The target is an IS200/IS605 family transposase from Luteolibacter. The site is a mostly helical surface where nonpolar side chains lie among charged ones, and the binder is a nanobody. Residues are numbered sequentially along each chain.

Target sequence: MPSTHLALHIHVVFSTKDRQPLIHANWRDRLHAYLGGVAKQLEVVPEAIGGVADHVHLLLGIPATVALAPVVRGIKAVSSRWVHEEIGLTKFSWQEGYGAVSVSLPTADG

Starting nanobody: QVQLVESGGGLVQVGGSLRLSCVVSGSITYPLIIGWYRQAPGKRREMVADIEILGLARYAGSVKGRFTISRDNAKKTSYLQMNNVKPEDTGVYYCRLILDGTYWGQGTQVTVSS

Computed backbone of the complex, before any changes:
């Protein structure tokens, strides 16, 4: 099959500071949509985004030419600002760091 | 290497309008936040407005309702539309990148005359 697409599929997880349950259900979906929009602007593909009150997880399709660390740093930084400005939760912050694991996509024969 | 170039400054009458532009060039691919700051003679440089990569803007209280910031991500450019200008808007206007390191433009002079 003639394809030159080279992408990594990375499962990224990061948590609120001290795992405080700050991401309330009434705006959680808005946060997830925002994270997806930012990822797209950074030229990564947001394949799945979810989470609960104290963390988010993102399955990102990342082109081989894109470094992961700056992408995650950017997503965290602008989303923290978004929570401050749009939600009004000025105490909100992310915990330093993130987890990342490369994943294999399921095959059709699965 | 990253460069920011402001343009559009000049003399404008009180109550008038002026549009500033900031073009980002060089090795940065996706400016996360582009900000506009200004410095009047003898004063500290102060935030005027900034805009993040999805278009969410913030404004200093002194310009809210009169200035509008926007950006064109394809051109890596931010615009500051200054309407109903006042004498206190006089100063050198700088653009900067935020969250992408410490990068400033060289500034463009805006002078509001009565």
């Amino acid at each position: 099959m003639p394809s030159t697409h080279l992408a990594l599929h990375i499962h990224v997880v990061f948590s609120t500071k001290d795992r405080q349950p700050l991401i309330h259900a009434n705006w959680r979906d808005r946060l997830h949509a925002y994270l997806g929009g930012v990822a797209k602007q950074l030229e990564v593909v947001p394949e799945a985004i979810g989470g609960v009150a104290d963390h988010v997880h993102l399955l990102l399709g990342i082109p081989a030419t894109v470094a992961l660390a700056p992408v995650v740093r950017g997503i965290k930084a602008v989303s923290s600002r978004w929570v401050h400005e749009e939600i009004g939760l000025t105490k909100f912050s992310w915990q330093e760091g993130y987890g990342a694991v490369s994943v294999s996509l399921p095959t059709a024969d699965g | 290497q990253v460069q920011l170039v402001e343009s559009g400054g000049g003399l404008v009458q009180v109550g008038g309008s002026l549009r500033l532009s900031c073009v980002v060039s060089g090795s940065i691919t996706y400016p996360l936040i582009i900000g506009w700051y200004r410095q009047a003679p003898g004063k500290r440089r102060e935030m005027v407005a900034d805009i993040e990569i999805l278009g969410l803007a913030r404004y200093a209280g002194s310009v809210k309702g009169r200035f509008t910031i926007s950006r064109d991500n394809a051109k890596k450019t931010s615009y500051l539309q200054m309407n109903n200008v006042k004498p206190e808007d006089t100063g050198v206007y700088y653009c900067r990148l935020i969250l992408d390191g410490t990068y400033w433009g060289q500034g463009t002079q805006v002078t509001v005359s009565s």

Every structure here is computed, and every verdict on binding comes from a prediction, not an experiment. Each step changes the running best, initially the starting nanobody. The changed residues are always the binder's, and the partners they touch are the target's.

The first step is T29R in CDR1, where threonine has no lasting contact with the target. The T29R mutant is expected to bind more avidly than the running best. Arg29 forms a salt bridge with the target's Glu43, probably because the long, positive side chain can reach an acid that threonine cannot. The change is kept.

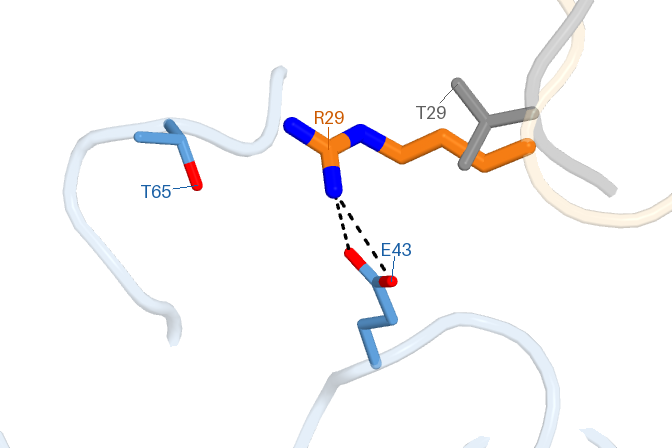
T29R near the target's Glu43 and Thr65, with the old side chain gray, the new one orange and target residues blue. Throughout, dashed lines are the polar contacts of just the one model drawn; a bond that most other predictions lack is treated as absent in the text.

Next come L32Y in CDR1 and L56I in CDR2. Leu32 rests on Leu42, Gly74 and Val78, while Leu56 touches Glu86 and makes a backbone hydrogen bond to Arg81. This variant is predicted to bind far less strongly. Ile56 preserves its contacts, but Tyr32 holds none, suggesting that the ring fits leucine's nonpolar patch poorly. Both changes are dropped.

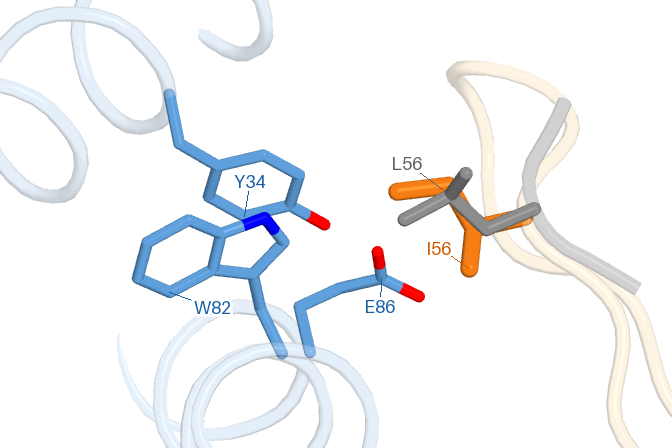
L56I with the target's Tyr34, Trp82 and Glu86.

R58K in CDR2 is paired with L99S in CDR3. Arg58 lies against the like-charged Arg81 and forms a salt bridge with Glu85, and Leu99 touches Ala77. Once these are introduced, the predicted interaction weakens sharply. Lys58 still touches Glu85 but loses the bridge, and Ser99 leaves the interface. Arginine's longer reach may matter, though the two effects cannot be separated here.

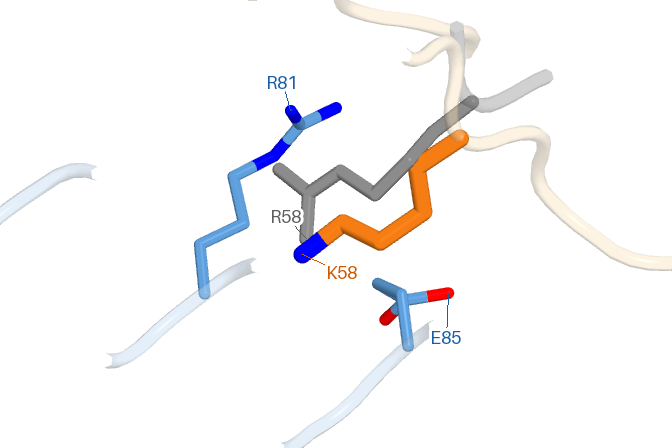
R58K beside the target's Arg81 and Glu85.

D50Y and I51Y alter neighbors in CDR2. Asp50 forms a salt bridge with Arg81, which Ile51 only grazes. Binding-wise, the variant is predicted to be severely impaired. No reliable pose emerges, so there are no new contacts to read. Losing the charge pair and adding two bulky rings are both plausible causes.

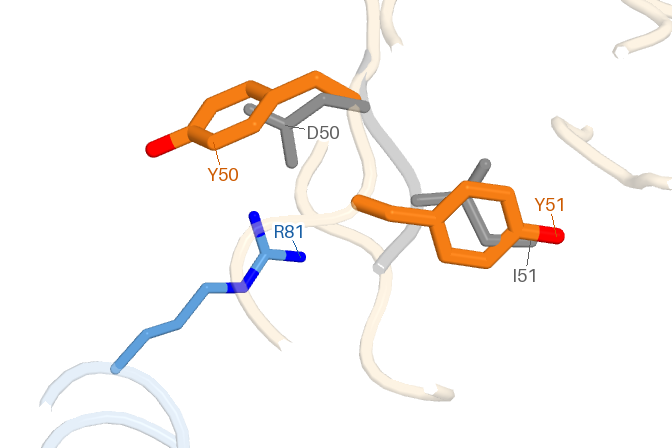
D50Y and I51Y near the target's Arg81, overlaid on the earlier design's pose.

The following step combines D50Y with I53T and A57S, all in CDR2. Besides the Asp50 bridge, this involves Ile53, which lies on Val38 and Gln41, and Ala57, which brushes Arg81. The mutant is expected to bind far less avidly than the running best, and its pose is uncertain. Suspicion falls again on the missing acid, although threonine also offers Val38 less nonpolar surface.

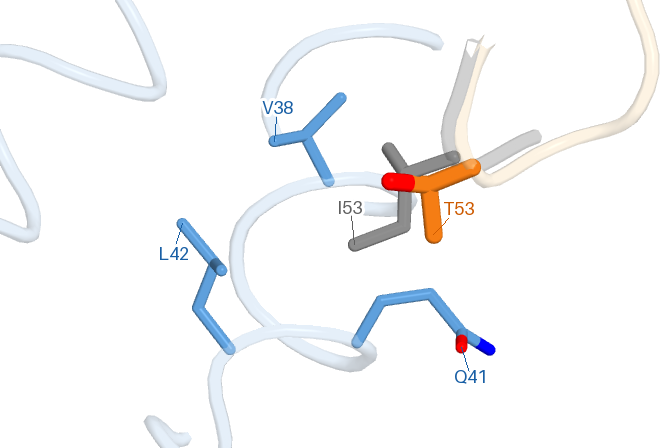
I53T with the target's Val38, Gln41 and Leu42, overlaid on the earlier design's pose.

L54F is tried alone. Leu54, in CDR2, nestles against Tyr34, Gly37, Val38 and Gln41 on one target helix. The L54F variant is predicted to bind much less strongly, and it cannot be placed with confidence. Phenylalanine is also hydrophobic, so shape is the likely issue: a branched leucine may fit the hollow over Gly37 better than a flat ring. The running best still carries only T29R.

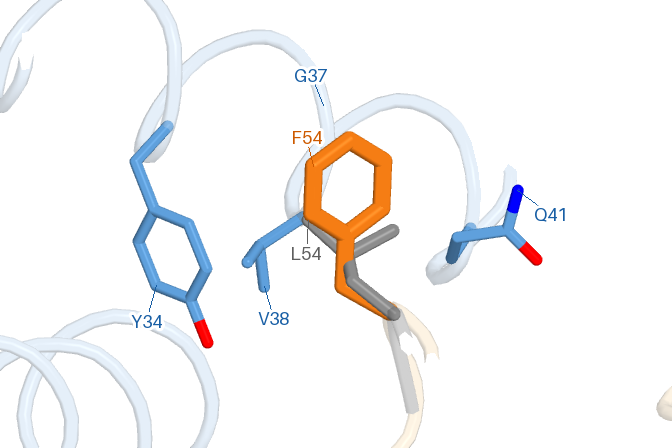
L54F among the target's Tyr34, Gly37, Val38 and Gln41.

Y30H in CDR1 comes with G101D in CDR3. Tyr30 leans on Glu43, and Gly101 has no steady partner. Once both are introduced, the modelled interaction strengthens. His30 touches Leu42 and Glu43, hydrogen bonding to Glu43 and the backbone of Gln41. The smaller ring may place its polar atoms better, though Asp101, despite making no stable contact, could contribute. Both are carried forward.

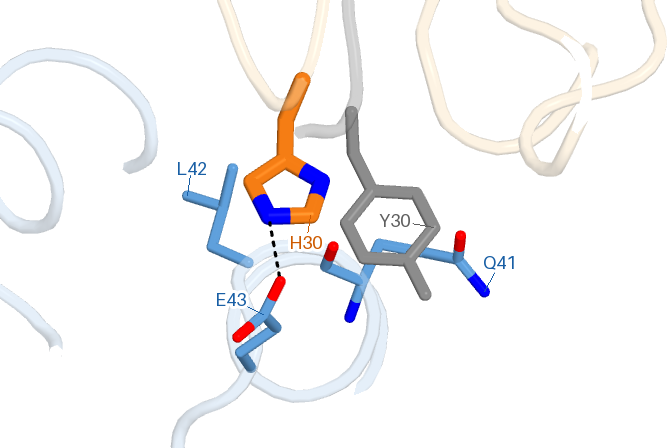
Y30H with the target's Gln41, Leu42 and Glu43.

Now consider E52L in CDR2 with L99M. Glu52 hydrogen bonds to Tyr34 and lies against Arg81, while Leu99 touches Ala77 and Val78. Binding is predicted to be greatly impaired. Leu52 contacts Val78 and Arg81 but cannot make the hydrogen bond, and Met99 retains only Ala77. Nonpolar contact seems a poor substitute for an acid beside Arg81.

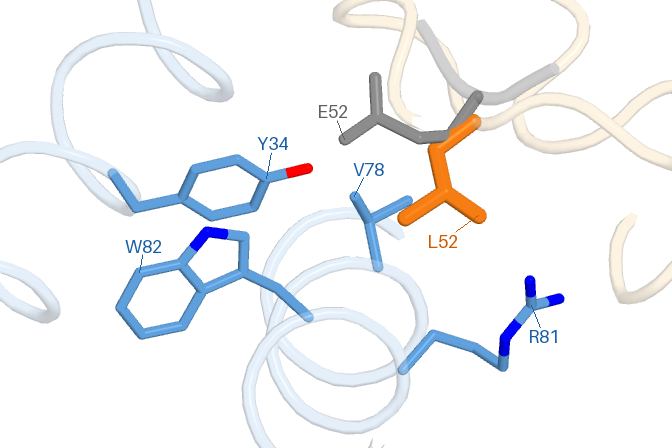
E52L with the target's Tyr34, Val78, Arg81 and Trp82.

L32Q joins L54F, replacing the leucine on Gly74 and Val78 and the one over Gly37. The mutant is expected to bind far less avidly than the running best. It has no dependable pose, as with L54F alone, so this says little about glutamine at 32.

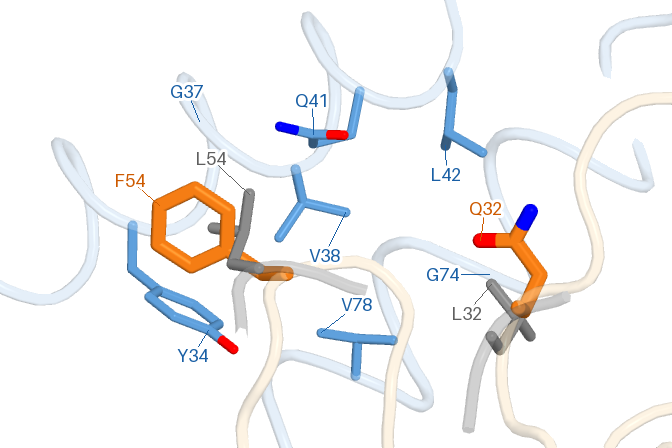
L54F and L32Q with the target's Tyr34, Gly37, Val38, Gln41, Leu42, Gly74 and Val78.

I51V and L54Y change the isoleucine that skims Arg81 and the leucine spanning Tyr34 to Gln41. This variant is predicted to bind much less strongly. Val51 makes no steady contact. Tyr54 keeps Tyr34 and Gly37 but loses Val38 and Gln41, and the binder's Ile53 also slips off Val38, as if the ring keeps the loop from settling.

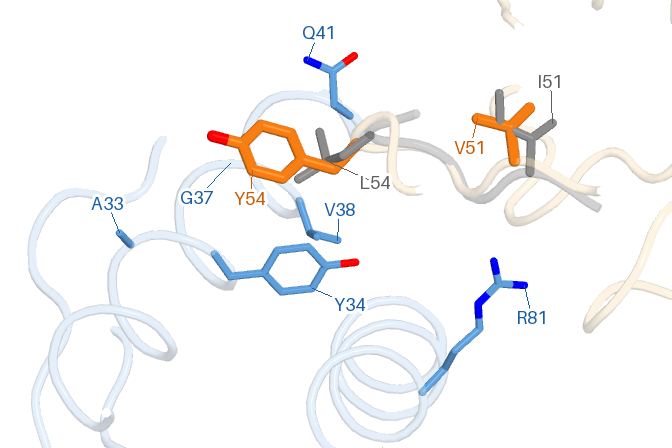
L54Y and I51V with the target's Ala33, Tyr34, Gly37, Val38, Gln41 and Arg81.

L32W, I33Y and L54Q arrive together. Both leucines sit on their nonpolar patches, and Ile33, in CDR1, rests on Arg81. With these introduced, the computed interaction weakens drastically and no trustworthy pose remains. The rings may crowd CDR1, and glutamine puts a polar group where leucine covered Val38, but no single change can be blamed.

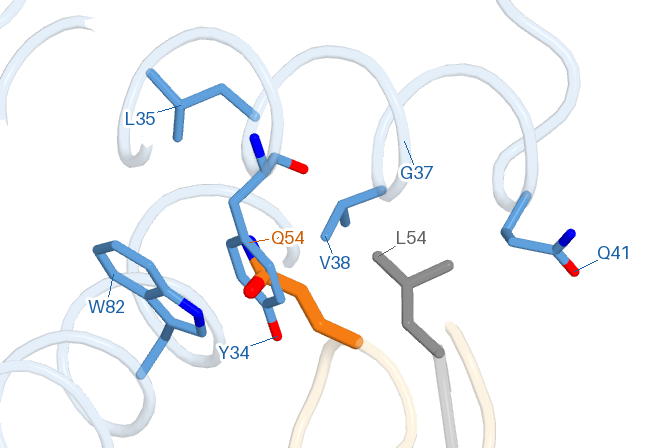
L54Q with the target's Tyr34, Leu35, Gly37, Val38, Gln41 and Trp82, overlaid on the earlier design's pose.

R29Y, I53G and R58Y replace the arginines bridging to Glu43 and Glu85, and the isoleucine on Val38 and Gln41. Binding-wise, the variant is expected to be badly impaired. Its placement is unresolved, but tyrosine cannot form either salt bridge and glycine has no side chain to pack.

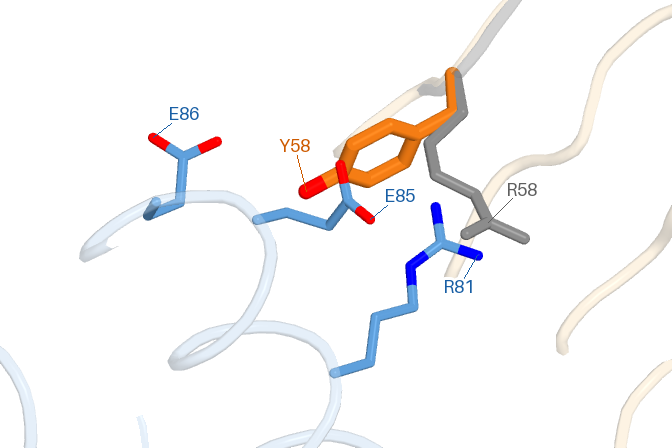
R58Y with the target's Arg81, Glu85 and Glu86, overlaid on the earlier design's pose.

R29I and H30Y alter the CDR1 pair that engages Glu43, with His30 also bonding to the Gln41 backbone. The mutant is expected to bind far less avidly than the running best. Ile29 has no steady partner, and Tyr30 bonds to Glu43 but not Gln41. These losses apparently outweigh a new salt bridge from the binder's Asp100 to Arg73.

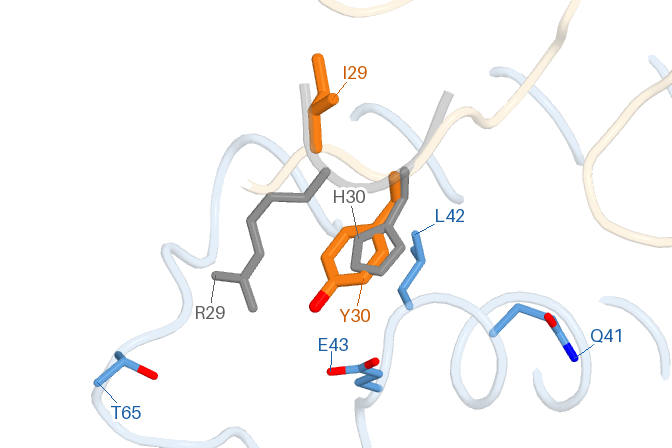
H30Y and R29I with the target's Gln41, Leu42, Glu43 and Thr65.

L32T and R58L change the leucine on Gly74 and Val78 and the arginine paired with Glu85. The variant is predicted to bind less strongly, though the drop is not as steep as in the previous step. Thr32 reaches only Gly74, and Leu58 touches Arg81 and Glu85 without a salt bridge. Relieving the like-charge pairing with Arg81 does not seem to repay those losses.

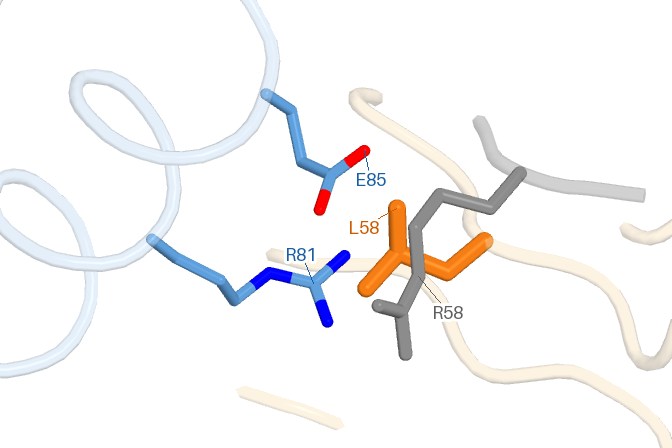
R58L beside the target's Arg81 and Glu85.

I53Y and L54F swap the adjacent aliphatic residues that share Val38 and Gln41. Once they are introduced, the predicted interaction weakens greatly, with no convincing pose. Tyr53 evidently does not rescue Phe54. The running best remains T29R with Y30H and G101D.

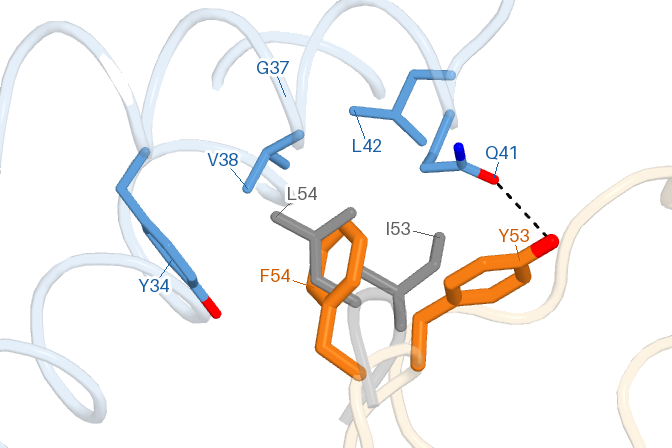
L54F and I53Y with the target's Tyr34, Gly37, Val38, Gln41 and Leu42.

E52D comes with L99S and T102D in CDR3. Glu52 bonds to Tyr34 and touches Arg81, Leu99 lies on Ala77 and Val78, and Thr102 has no steady partner. Binding-wise, this variant is predicted to be improved. Asp52 keeps the Tyr34 hydrogen bond, touches Val78 and gains a salt bridge to Arg81, perhaps because the shorter acid lines up better. Ser99 and Asp102 make no lasting contact, while the binder's Asp100 bridges to Arg73. Credit cannot be divided, but Leu99 looks dispensable here, which casts suspicion on R58K in the earlier pairing. All three changes are kept.

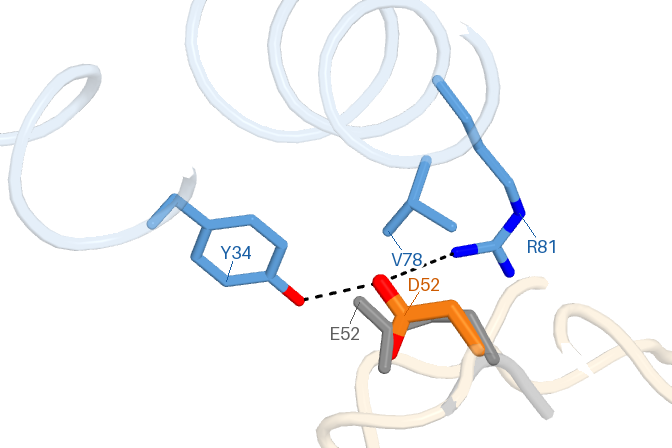
E52D with the target's Tyr34, Val78 and Arg81.

That is the best design overall, carrying T29R, Y30H, E52D, L99S, G101D and T102D. It is predicted to bind far better than the starting nanobody, with a confidently modelled interface.

Final nanobody: QVQLVESGGGLVQVGGSLRLSCVVSGSIRHPLIIGWYRQAPGKRREMVADIDILGLARYAGSVKGRFTISRDNAKKTSYLQMNNVKPEDTGVYYCRLISDDDYWGQGTQVTVSS

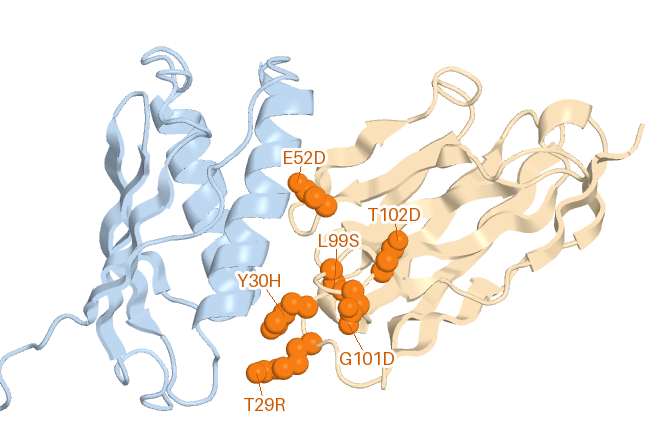
The final complex, with the target pale blue, the binder pale orange and side chains that differ from the start as orange spheres.

Against this target, the predictions favor a compact nonpolar center surrounded by matched charges. The center is the binder's Leu32 on Leu42, Gly74 and Val78, with Ile53 and Leu54 on the helix carrying Val38. Around it, they favor arginines at 29 and 58 for Glu43 and Glu85, histidine at 30 for hydrogen bonds to Gln41 and Glu43, and aspartates at 50 and 52 for Arg81. The binder's Ile33, Leu56, Asn73 and Asp100 add supporting contacts.

The predictions disfavor aromatic or polar replacements for the central aliphatic residues, and any trade that gives up a salt bridge to Glu43, Arg81 or Glu85. Because most changes came in groups, the firmest individual lessons are to put arginine at 29 and avoid phenylalanine at 54.